An exposed hydrophobic patch surrounded by charged residues poses two chemical problems at once: a binder has to cover the oily surface while accommodating polar groups that are comfortable in water. This site on a phosphoribosyltransferase domain-containing protein from Bacteroidota is such a case, with a phenylalanine and a methionine lying between a charged loop and a charged helix.

Target sequence: MPIKSLLNLFFPDLCAGCGQNLVRGEKCICFSCQMKLAYTDYHKNEENPVSRLFYGRCSIEQATAMCFYERGSTIQNLVHQLKYRSRRDVGLFLGRELGKTLKENPLYENLDFIIPVPLHKKKEKIRGYNQAEVIVEGLFETLNLPVATDVLYRAEFTETQTKKKRWDRYENVKNMFAIRNPEKIKGKHLLLIDDVITTGATIEACAKHLLEVEGVKVSIAGLASSA

Starting minibinder, 89 residues: MSRRRRDDDDSVTDEELDQLLDALAAGDEQRAAALAAELAARQTLDFFRHRFRKRLRAYMKRHRLSARQRERMIRRSRRLLAAYEESRQ

The two are predicted to dock like this:
Amino acid sequence: MPIKSLLNLFFPDLCAGCGQNLVRGEKCICFSCQMKLAYTDYHKNEENPVSRLFYGRCSIEQATAMCFYERGSTIQNLVHQLKYRSRRDVGLFLGRELGKTLKENPLYENLDFIIPVPLHKKKEKIRGYNQAEVIVEGLFETLNLPVATDVLYRAEFTETQTKKKRWDRYENVKNMFAIRNPEKIKGKHLLLIDDVITTGATIEACAKHLLEVEGVKVSIAGLASSA
Amino acid sequence: MSRRRRDDDDSVTDEELDQLLDALAAGDEQRAAALAAELAARQTLDFFRHRFRKRLRAYMKRHRLSARQRERMIRRSRRLLAAYEESRQ
């Protein structure tokens, strides 16, 4: 019992955005930093800059990103902490915010499964986790849609395949994906989740593999987009 | 105005949030605290905080608040929410 009080004296709760002390009722990110999040409201319109990334390339139902992704923005800083500073709590917080945002449009509530974009095993080993999975944990707490982490995977390669000349230089390998348990998702409408959507190339590759399963529909959401 | 289904059988309206924000802008701490307590009780605190932040952004834009006025509103809002959380004990 006194141990928790002693730990707070040496390790106070600090805002992930600005580094200042949190006040009562604040968790992870202070009110001031939360007010600096630049919301797109793209989820309110089927046609938006994110959905347009896929026009003519991939047949998706809808797409959105919660925040504008700009240099120096609060969301960029927070995503960096999630990716490189082991701040899982930031990922959970942002995932909850995404879920609350998506609930503003009923079309995001009537989906069957949430699916996180898988991270390369090399990056996951370095980071200790997949940031998309952490975001999805937070999203589940607020949107309350089932999560499927046993369907979409990065393609696995044997040691012999990875020793091929220029293996690490083939950009297409980054986007190789595989589907497992296709009967689980047959005929289902999936919500594909990533942290930042830039060109949409990674999500497009994921969506195309999922769409090969009979009757599957795909919607897309991310924390931020530069589109 | 017709809205799509939301978690708003007990939810706070934009007009009610604007009354709270007007009190904050006027520096009427007692009225702001009373309104916040009434409005926060209608839903989970997490959803109230989320809704409050979104409405505050819209309020500051609509009223064309200066940088100093925006900072003051943010500071007052932070104090209000912290005080409400403390009073719930």

The structures here were computed, and each change in binding reflects a prediction of interface quality rather than a measurement. The binder's third and fourth helices met target Phe31 and Met35, with the third also reaching target Glu97 and Lys100 and the fourth running along the loop around target Arg24. Each variant was made from the incumbent, the best design up to that point, and all substitutions were in the binder.

Glu86Ala shortened a fourth-helix residue that rested against target Arg24. The substitution was predicted to be neutral, and the starting design stayed. Alanine still touched the arginine, suggesting that the carboxylate added little in this setting.

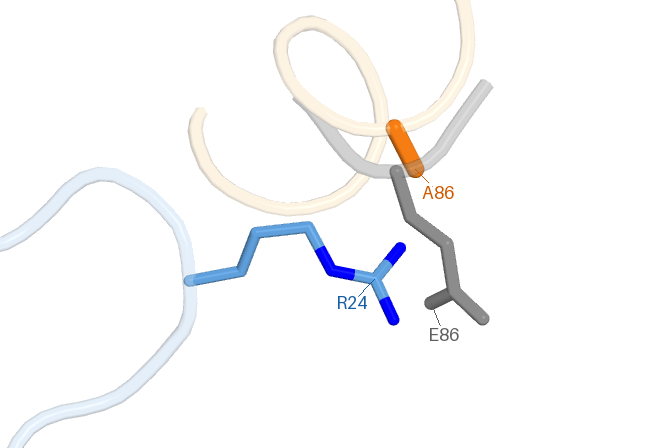
Glu86Ala beside target Arg24, with the old side chain in gray, the new one in orange and the target in blue. Throughout, dashed lines are the polar contacts of just the one model drawn; the text goes by what most predictions agree on, which may be fewer bonds.

Arg5Ser+Leu56Ile changed a loop residue with no consistent target contact and a third-helix leucine lying against target Phe31 and Met35. This variant was predicted to bind far more weakly, and it could not be placed reliably on the target. Isoleucine branches closer to the backbone and may have fitted the patch poorly, though the loop substitution could also have contributed.

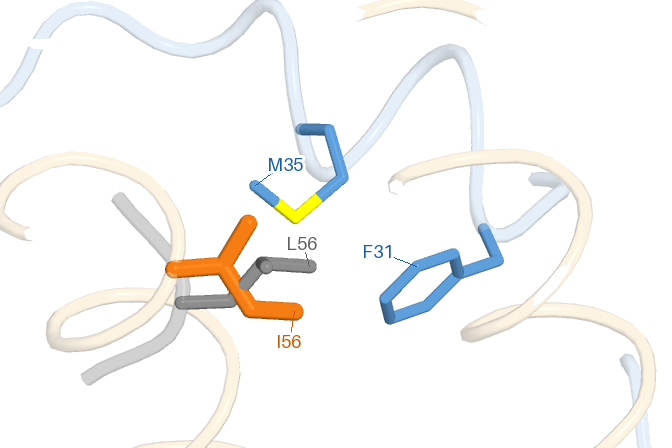
Leu56Ile with target Phe31 and Met35.

In Phe47Tyr+Arg49Ser, the original phenylalanine touched target Lys100 and Lys103, and the arginine touched target Gly25. Predicted to bind more tightly, the variant became the incumbent. Tyr47 lay against target Lys100, Ser49 grazed target Gln34, and binder Glu86 gained a salt bridge to target Arg24. The helices may have settled differently against the loop, but this comparison could not divide the credit between the substitutions.

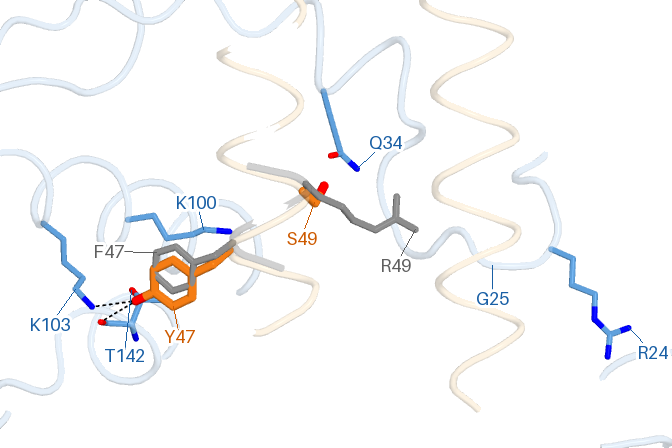
Phe47Tyr+Arg49Ser among target residues including Arg24, Gly25, Gln34, Lys100 and Lys103.

Asp9Ser+Leu56His replaced a loop aspartate that brushed target Lys103, along with the leucine covering target Phe31 and Met35. The pair was predicted to be strongly deleterious. Ser9 had no consistent contact, and His56 kept only Met35. Neighboring binder Arg57 met target Ala38 but lost its hold on Gln34, Met35 and Tyr39. A polar ring on the hydrophobic patch probably disturbed this stretch of helix.

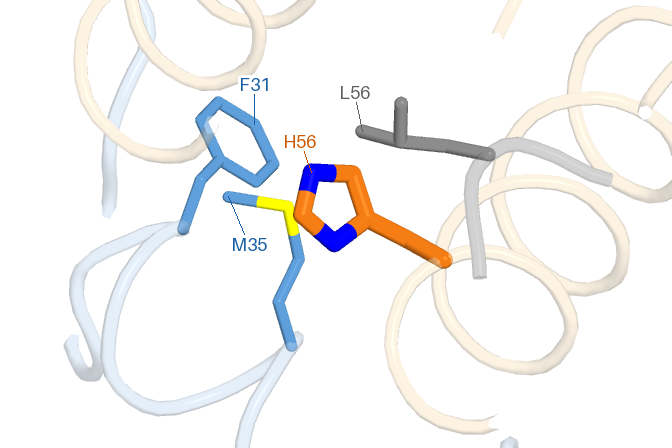
Leu56His with target Phe31 and Met35.

Tyr47Phe removed the hydroxyl from the ring resting on target Lys100. The resulting design was predicted to bind more weakly. Phenylalanine touched both target Lys100 and Lys103, while binder Ile74 lost contact with target Ser32. This isolated a benefit of tyrosine when Ser49 was present. Its polar tip may suit the charged surroundings, although no specific hydrogen bond accounted for the preference.

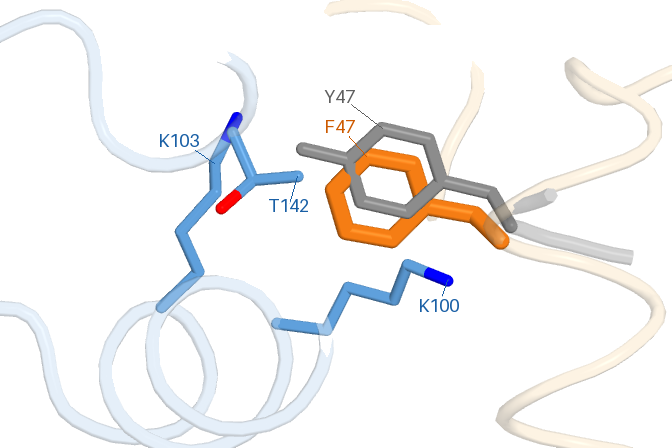
Tyr47Phe near target Lys100, Lys103 and Thr142.

On the fourth helix, Leu81Glu+Glu85Gln altered residues touching target Phe31 and Gly25, respectively. Binding was predicted to be much weaker. Glu81 remained against the phenylalanine, and Gln85 only skimmed the glycine. The cost of pulling a carboxylate out of water and onto a hydrophobic surface is a likely explanation, though the looser loop contact may have mattered too.

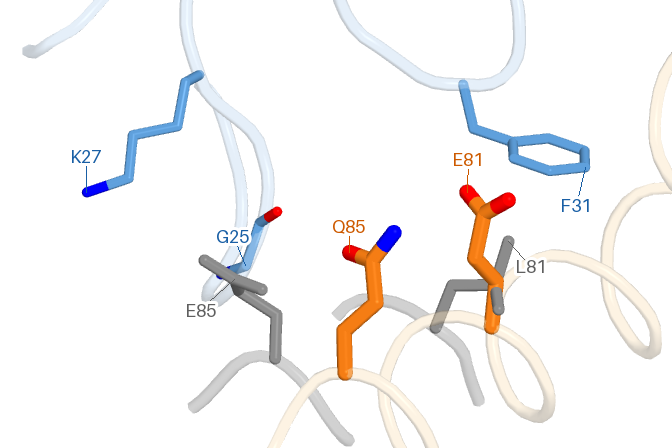
Leu81Glu+Glu85Gln with target Gly25, Lys27 and Phe31.

Arg53Glu reversed the charge of a third-helix residue that lay across target Phe31, Gln34 and Met35, hydrogen-bonded to Gln34 and formed a salt bridge with Glu97, despite the like charge of target Lys100 nearby. It was predicted to be strongly deleterious, and no dependable model of the complex emerged. Glutamate presumably covered less of the patch and turned attraction to Glu97 into repulsion.

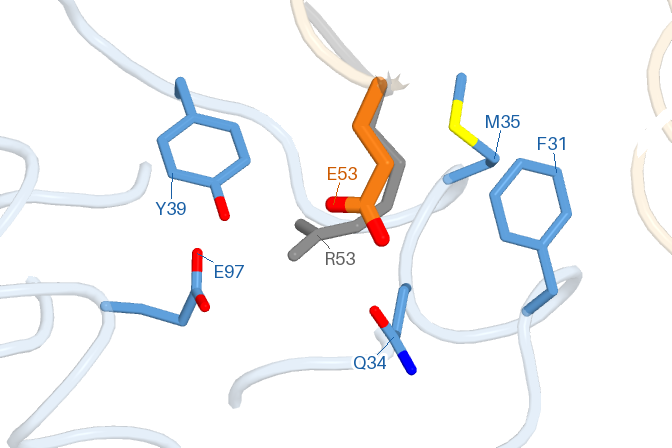
Arg53Glu with target Phe31, Gln34, Met35, Tyr39 and Glu97.

Leu45Phe+Lys54Gln changed a leucine with no persistent target contact and a lysine that paired with target Glu104 but sat close to target Lys44. This design was predicted to bind more tightly and took over as the incumbent. Phe45 also lacked a persistent contact, and Gln54 just reached target Tyr39. Relief of lysine-lysine repulsion might have outweighed the lost salt bridge, or Phe45 might have helped indirectly; the contacts did not settle it.

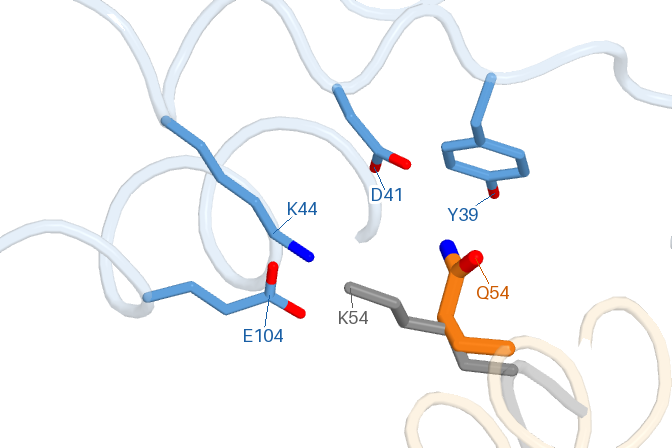
Lys54Gln among target Tyr39, Asp41, Lys44 and Glu104.

Arg57Leu+Ser77Leu introduced two hydrophobic side chains. The arginine had hydrogen-bonded to the backbone of target Gln34 and leaned on Met35 and Tyr39, while the serine had touched target Phe31. The variant was predicted to bind far more weakly. Both leucines kept the nonpolar contacts, but the hydrogen bond was gone. Binder Phe48 moved onto target Gly25, Glu26 and Phe31, while binder Tyr47 left the target lysines and Ile74 left Phe31. Losing a polar anchor, adding bulk, or both may have shifted the binder.

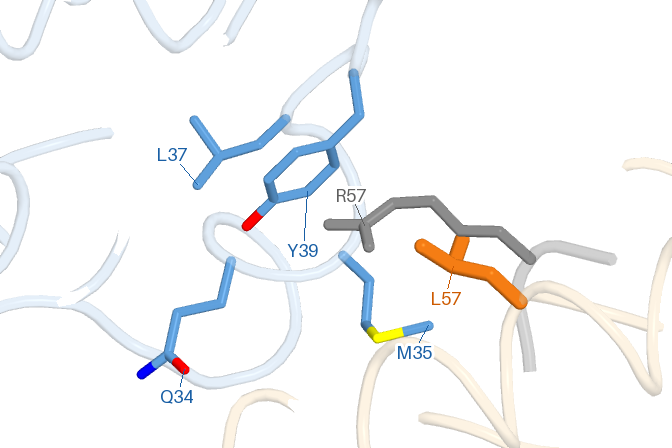
Arg57Leu with target Gln34, Met35, Leu37 and Tyr39.

Ser77Lys changed only the small residue beside target Phe31. The substitution was predicted to be strongly deleterious and left the binder's placement uncertain. Together with the leucine variant, this suggested little room at position 77, with lysine adding the burden of a charge next to a hydrophobic surface.

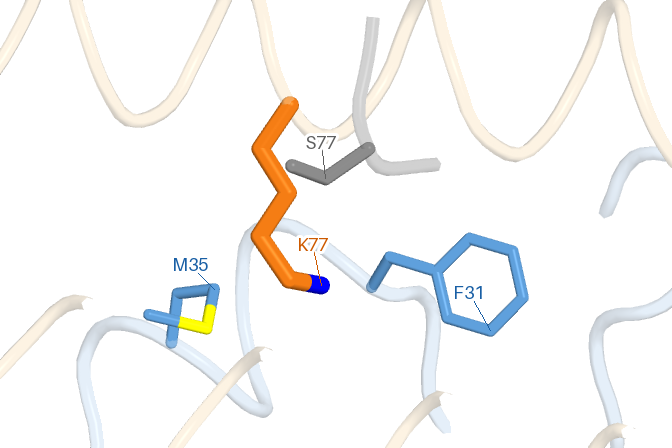
Ser77Lys beside target Phe31 and Met35.

Arg53Lys preserved the positive charge of the residue linking the hydrophobic patch to target Gln34 and Glu97. Weaker binding was predicted. Lysine retained the contacts with target Phe31 and Met35 and the hydrogen bond to Gln34, but not the salt bridge to Glu97. Binder His50 also lost its hydrogen bond to Glu97, and binder Glu86 its pairing with target Arg24. Arginine's reach and broad guanidinium group apparently supplied something that charge alone could not.

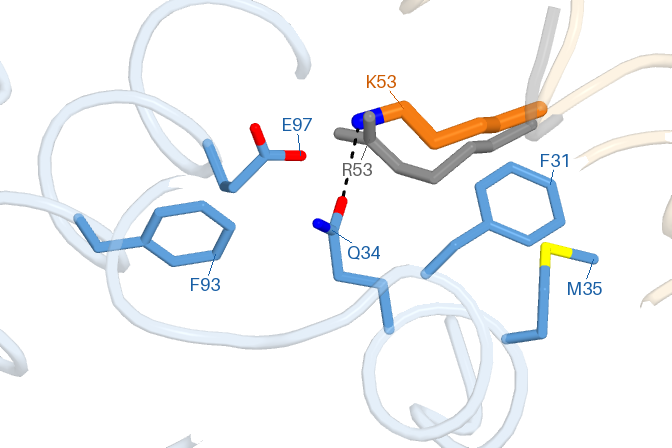
Arg53Lys with target Phe31, Gln34, Met35, Phe93 and Glu97.

Arg53Trp+Arg78Met replaced that same bridging arginine and another on the fourth helix, which touched target Phe31, formed a salt bridge with Glu26 and hydrogen-bonded to the backbone of Asn21. The design was predicted to bind much more weakly, with no trustworthy bound arrangement. Neither replacement could form a salt bridge, a plausible cause, although their separate effects remained unknown.

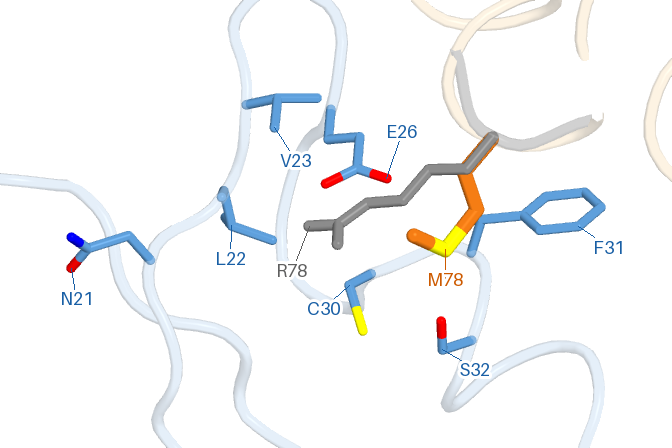
Arg78Met, with the variant laid onto the earlier design's pose, near target residues including Asn21, Glu26 and Phe31.

Tyr47Trp+Leu81Phe enlarged the residue against target Lys100 and Lys103 and one of those against target Phe31. The combination was predicted to be neutral and was not carried forward. Both new rings kept their predecessors' partners. These positions seemed to tolerate extra bulk, unless a gain at one masked a loss at the other.

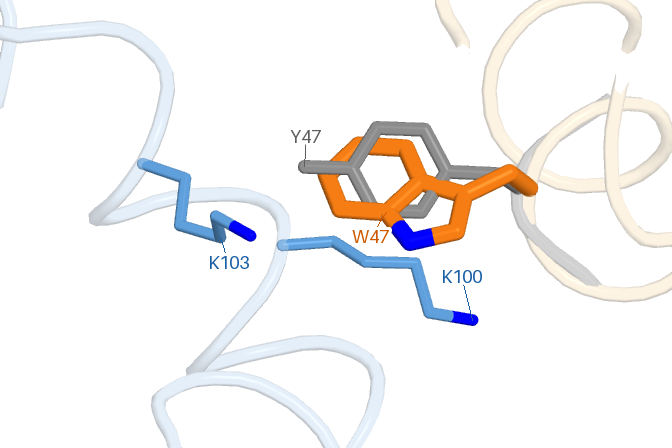
Tyr47Trp beside target Lys100 and Lys103.

Tyr47Phe+Gln54His altered the tyrosine on those same lysines and the glutamine at the edge of target Tyr39. The pair was predicted to be deleterious. His54 made fuller contact with Tyr39, but Phe47 had no consistent target partner. The result agreed with the earlier cost of removing the hydroxyl, leaving histidine's own effect unresolved.

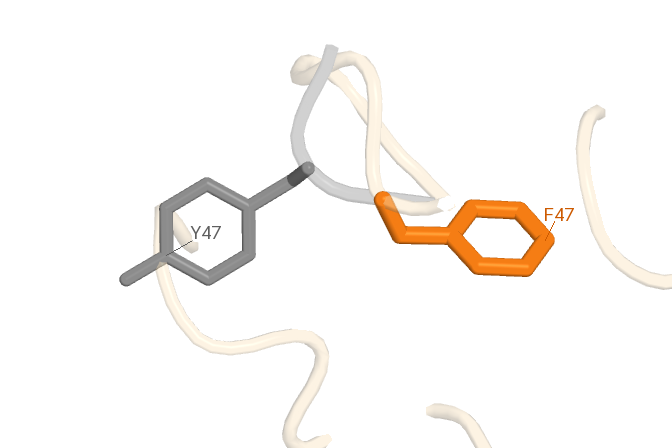
Tyr47Phe, with the old binder laid onto the new pose and no target residue close enough to be drawn.

Leu56Val trimmed the side chain spanning target Phe31 and Met35. This design was predicted to bind far more weakly. Valine reached Met35 but no longer Phe31. Taken with the isoleucine and histidine variants, it suggested that the position needed leucine's particular length and shape as well as its hydrophobicity.

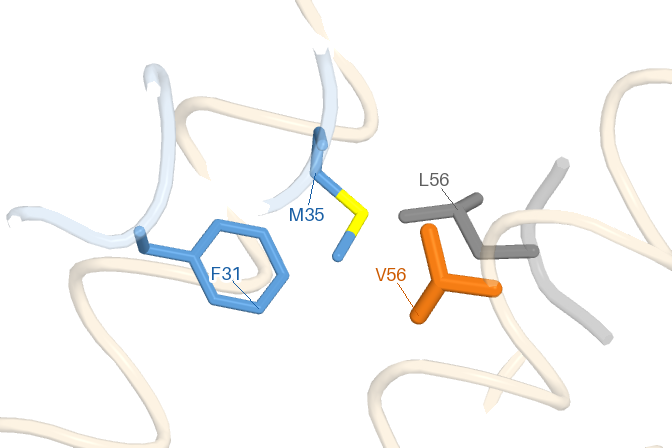
Leu56Val with target Phe31 and Met35.

Gln54Leu exchanged the amide that grazed target Tyr39 for a hydrocarbon. The substitution was predicted to be deleterious. Leucine made only glancing contact with target Tyr39 and Glu104, so it probably buried too little surface to compensate for being nonpolar in a polar neighborhood.

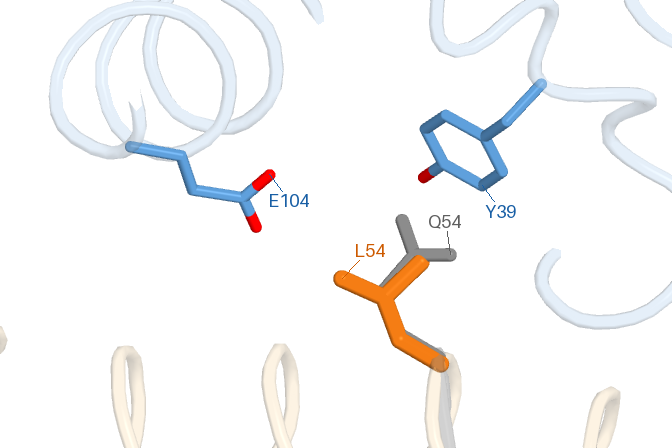
Gln54Leu near target Tyr39 and Glu104.

Glu85Asp+Glu86Asp shortened two acids, the first resting on target Gly25 and the second lying against target Arg24 in a salt bridge. The variant was predicted to bind more weakly. Asp86 kept the salt bridge without the close packing, Asp85 scarcely reached Gly25, and binder Tyr47 lost target Lys103. With charge unchanged, shorter reach or aspartate's lower helix propensity may have been responsible.

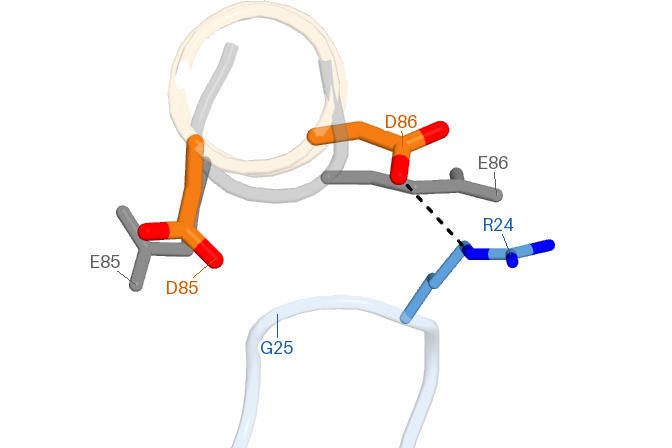
Glu85Asp+Glu86Asp beside target Arg24 and Gly25.

Glu85Val put a compact hydrophobic side chain in place of the acid touching target Gly25. It was predicted to be beneficial, and this variant became the incumbent. Valine lay against both target Arg24 and Gly25, and binder Phe45 now reached Gly25 too. Binder Tyr47 lost target Lys103, while Glu86 kept only its salt bridge to Arg24. Better nonpolar coverage of the loop plausibly outweighed those losses.

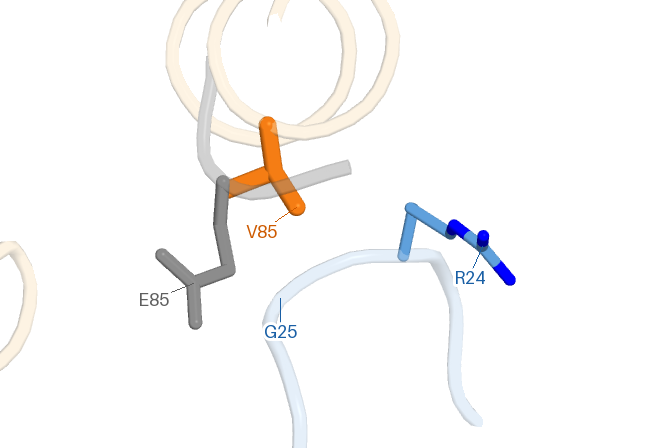
Glu85Val beside target Arg24 and Gly25.

The best design overall carried Leu45Phe+Phe47Tyr+Arg49Ser+Lys54Gln+Glu85Val. It was predicted to bind far more tightly than the starting design, with a confidently modelled interface.

Final sequence: MSRRRRDDDDSVTDEELDQLLDALAAGDEQRAAALAAELAARQTFDYFSHRFRQRLRAYMKRHRLSARQRERMIRRSRRLLAAYVESRQ

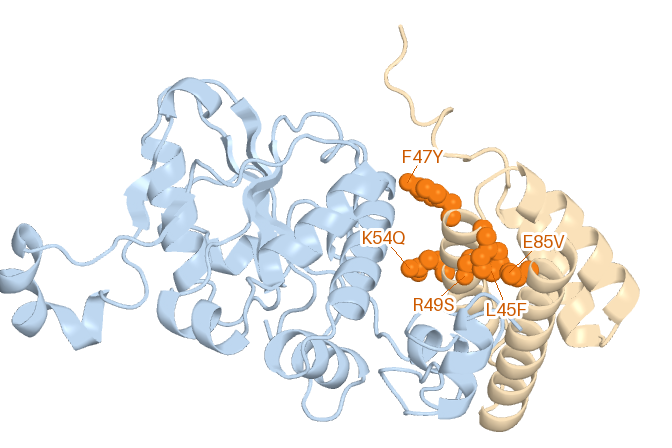
The final complex, with the target in pale blue, the binder in pale orange and side chains that differ from the start as orange spheres.

For this target, the predictions favored a closely fitted cover over target Phe31 and Met35, built from binder Phe52, Leu56, Ile74 and Leu81, with a small serine at 77. Around it, binder Arg53, Arg57 and Arg78 combined packing with polar bonds: Arg53 to target Gln34 and Glu97, Arg57 to the backbone of Gln34, and Arg78 to Asn21 and Glu26. Binder His50 added a hydrogen bond to target Glu97.

The predicted gains came at the rim, where tyrosine was preferred to phenylalanine at binder position 47, glutamine to leucine at 54, and valine to glutamate at 85. Phe45 and Ser49 were retained but never tested alone. The predictions disfavored replacing Leu56 or Arg53, even with close chemical relatives, and they went against variants that enlarged position 77, put an acid at 81, shortened the acids at 85 and 86, or traded the anchoring arginines for hydrophobic residues.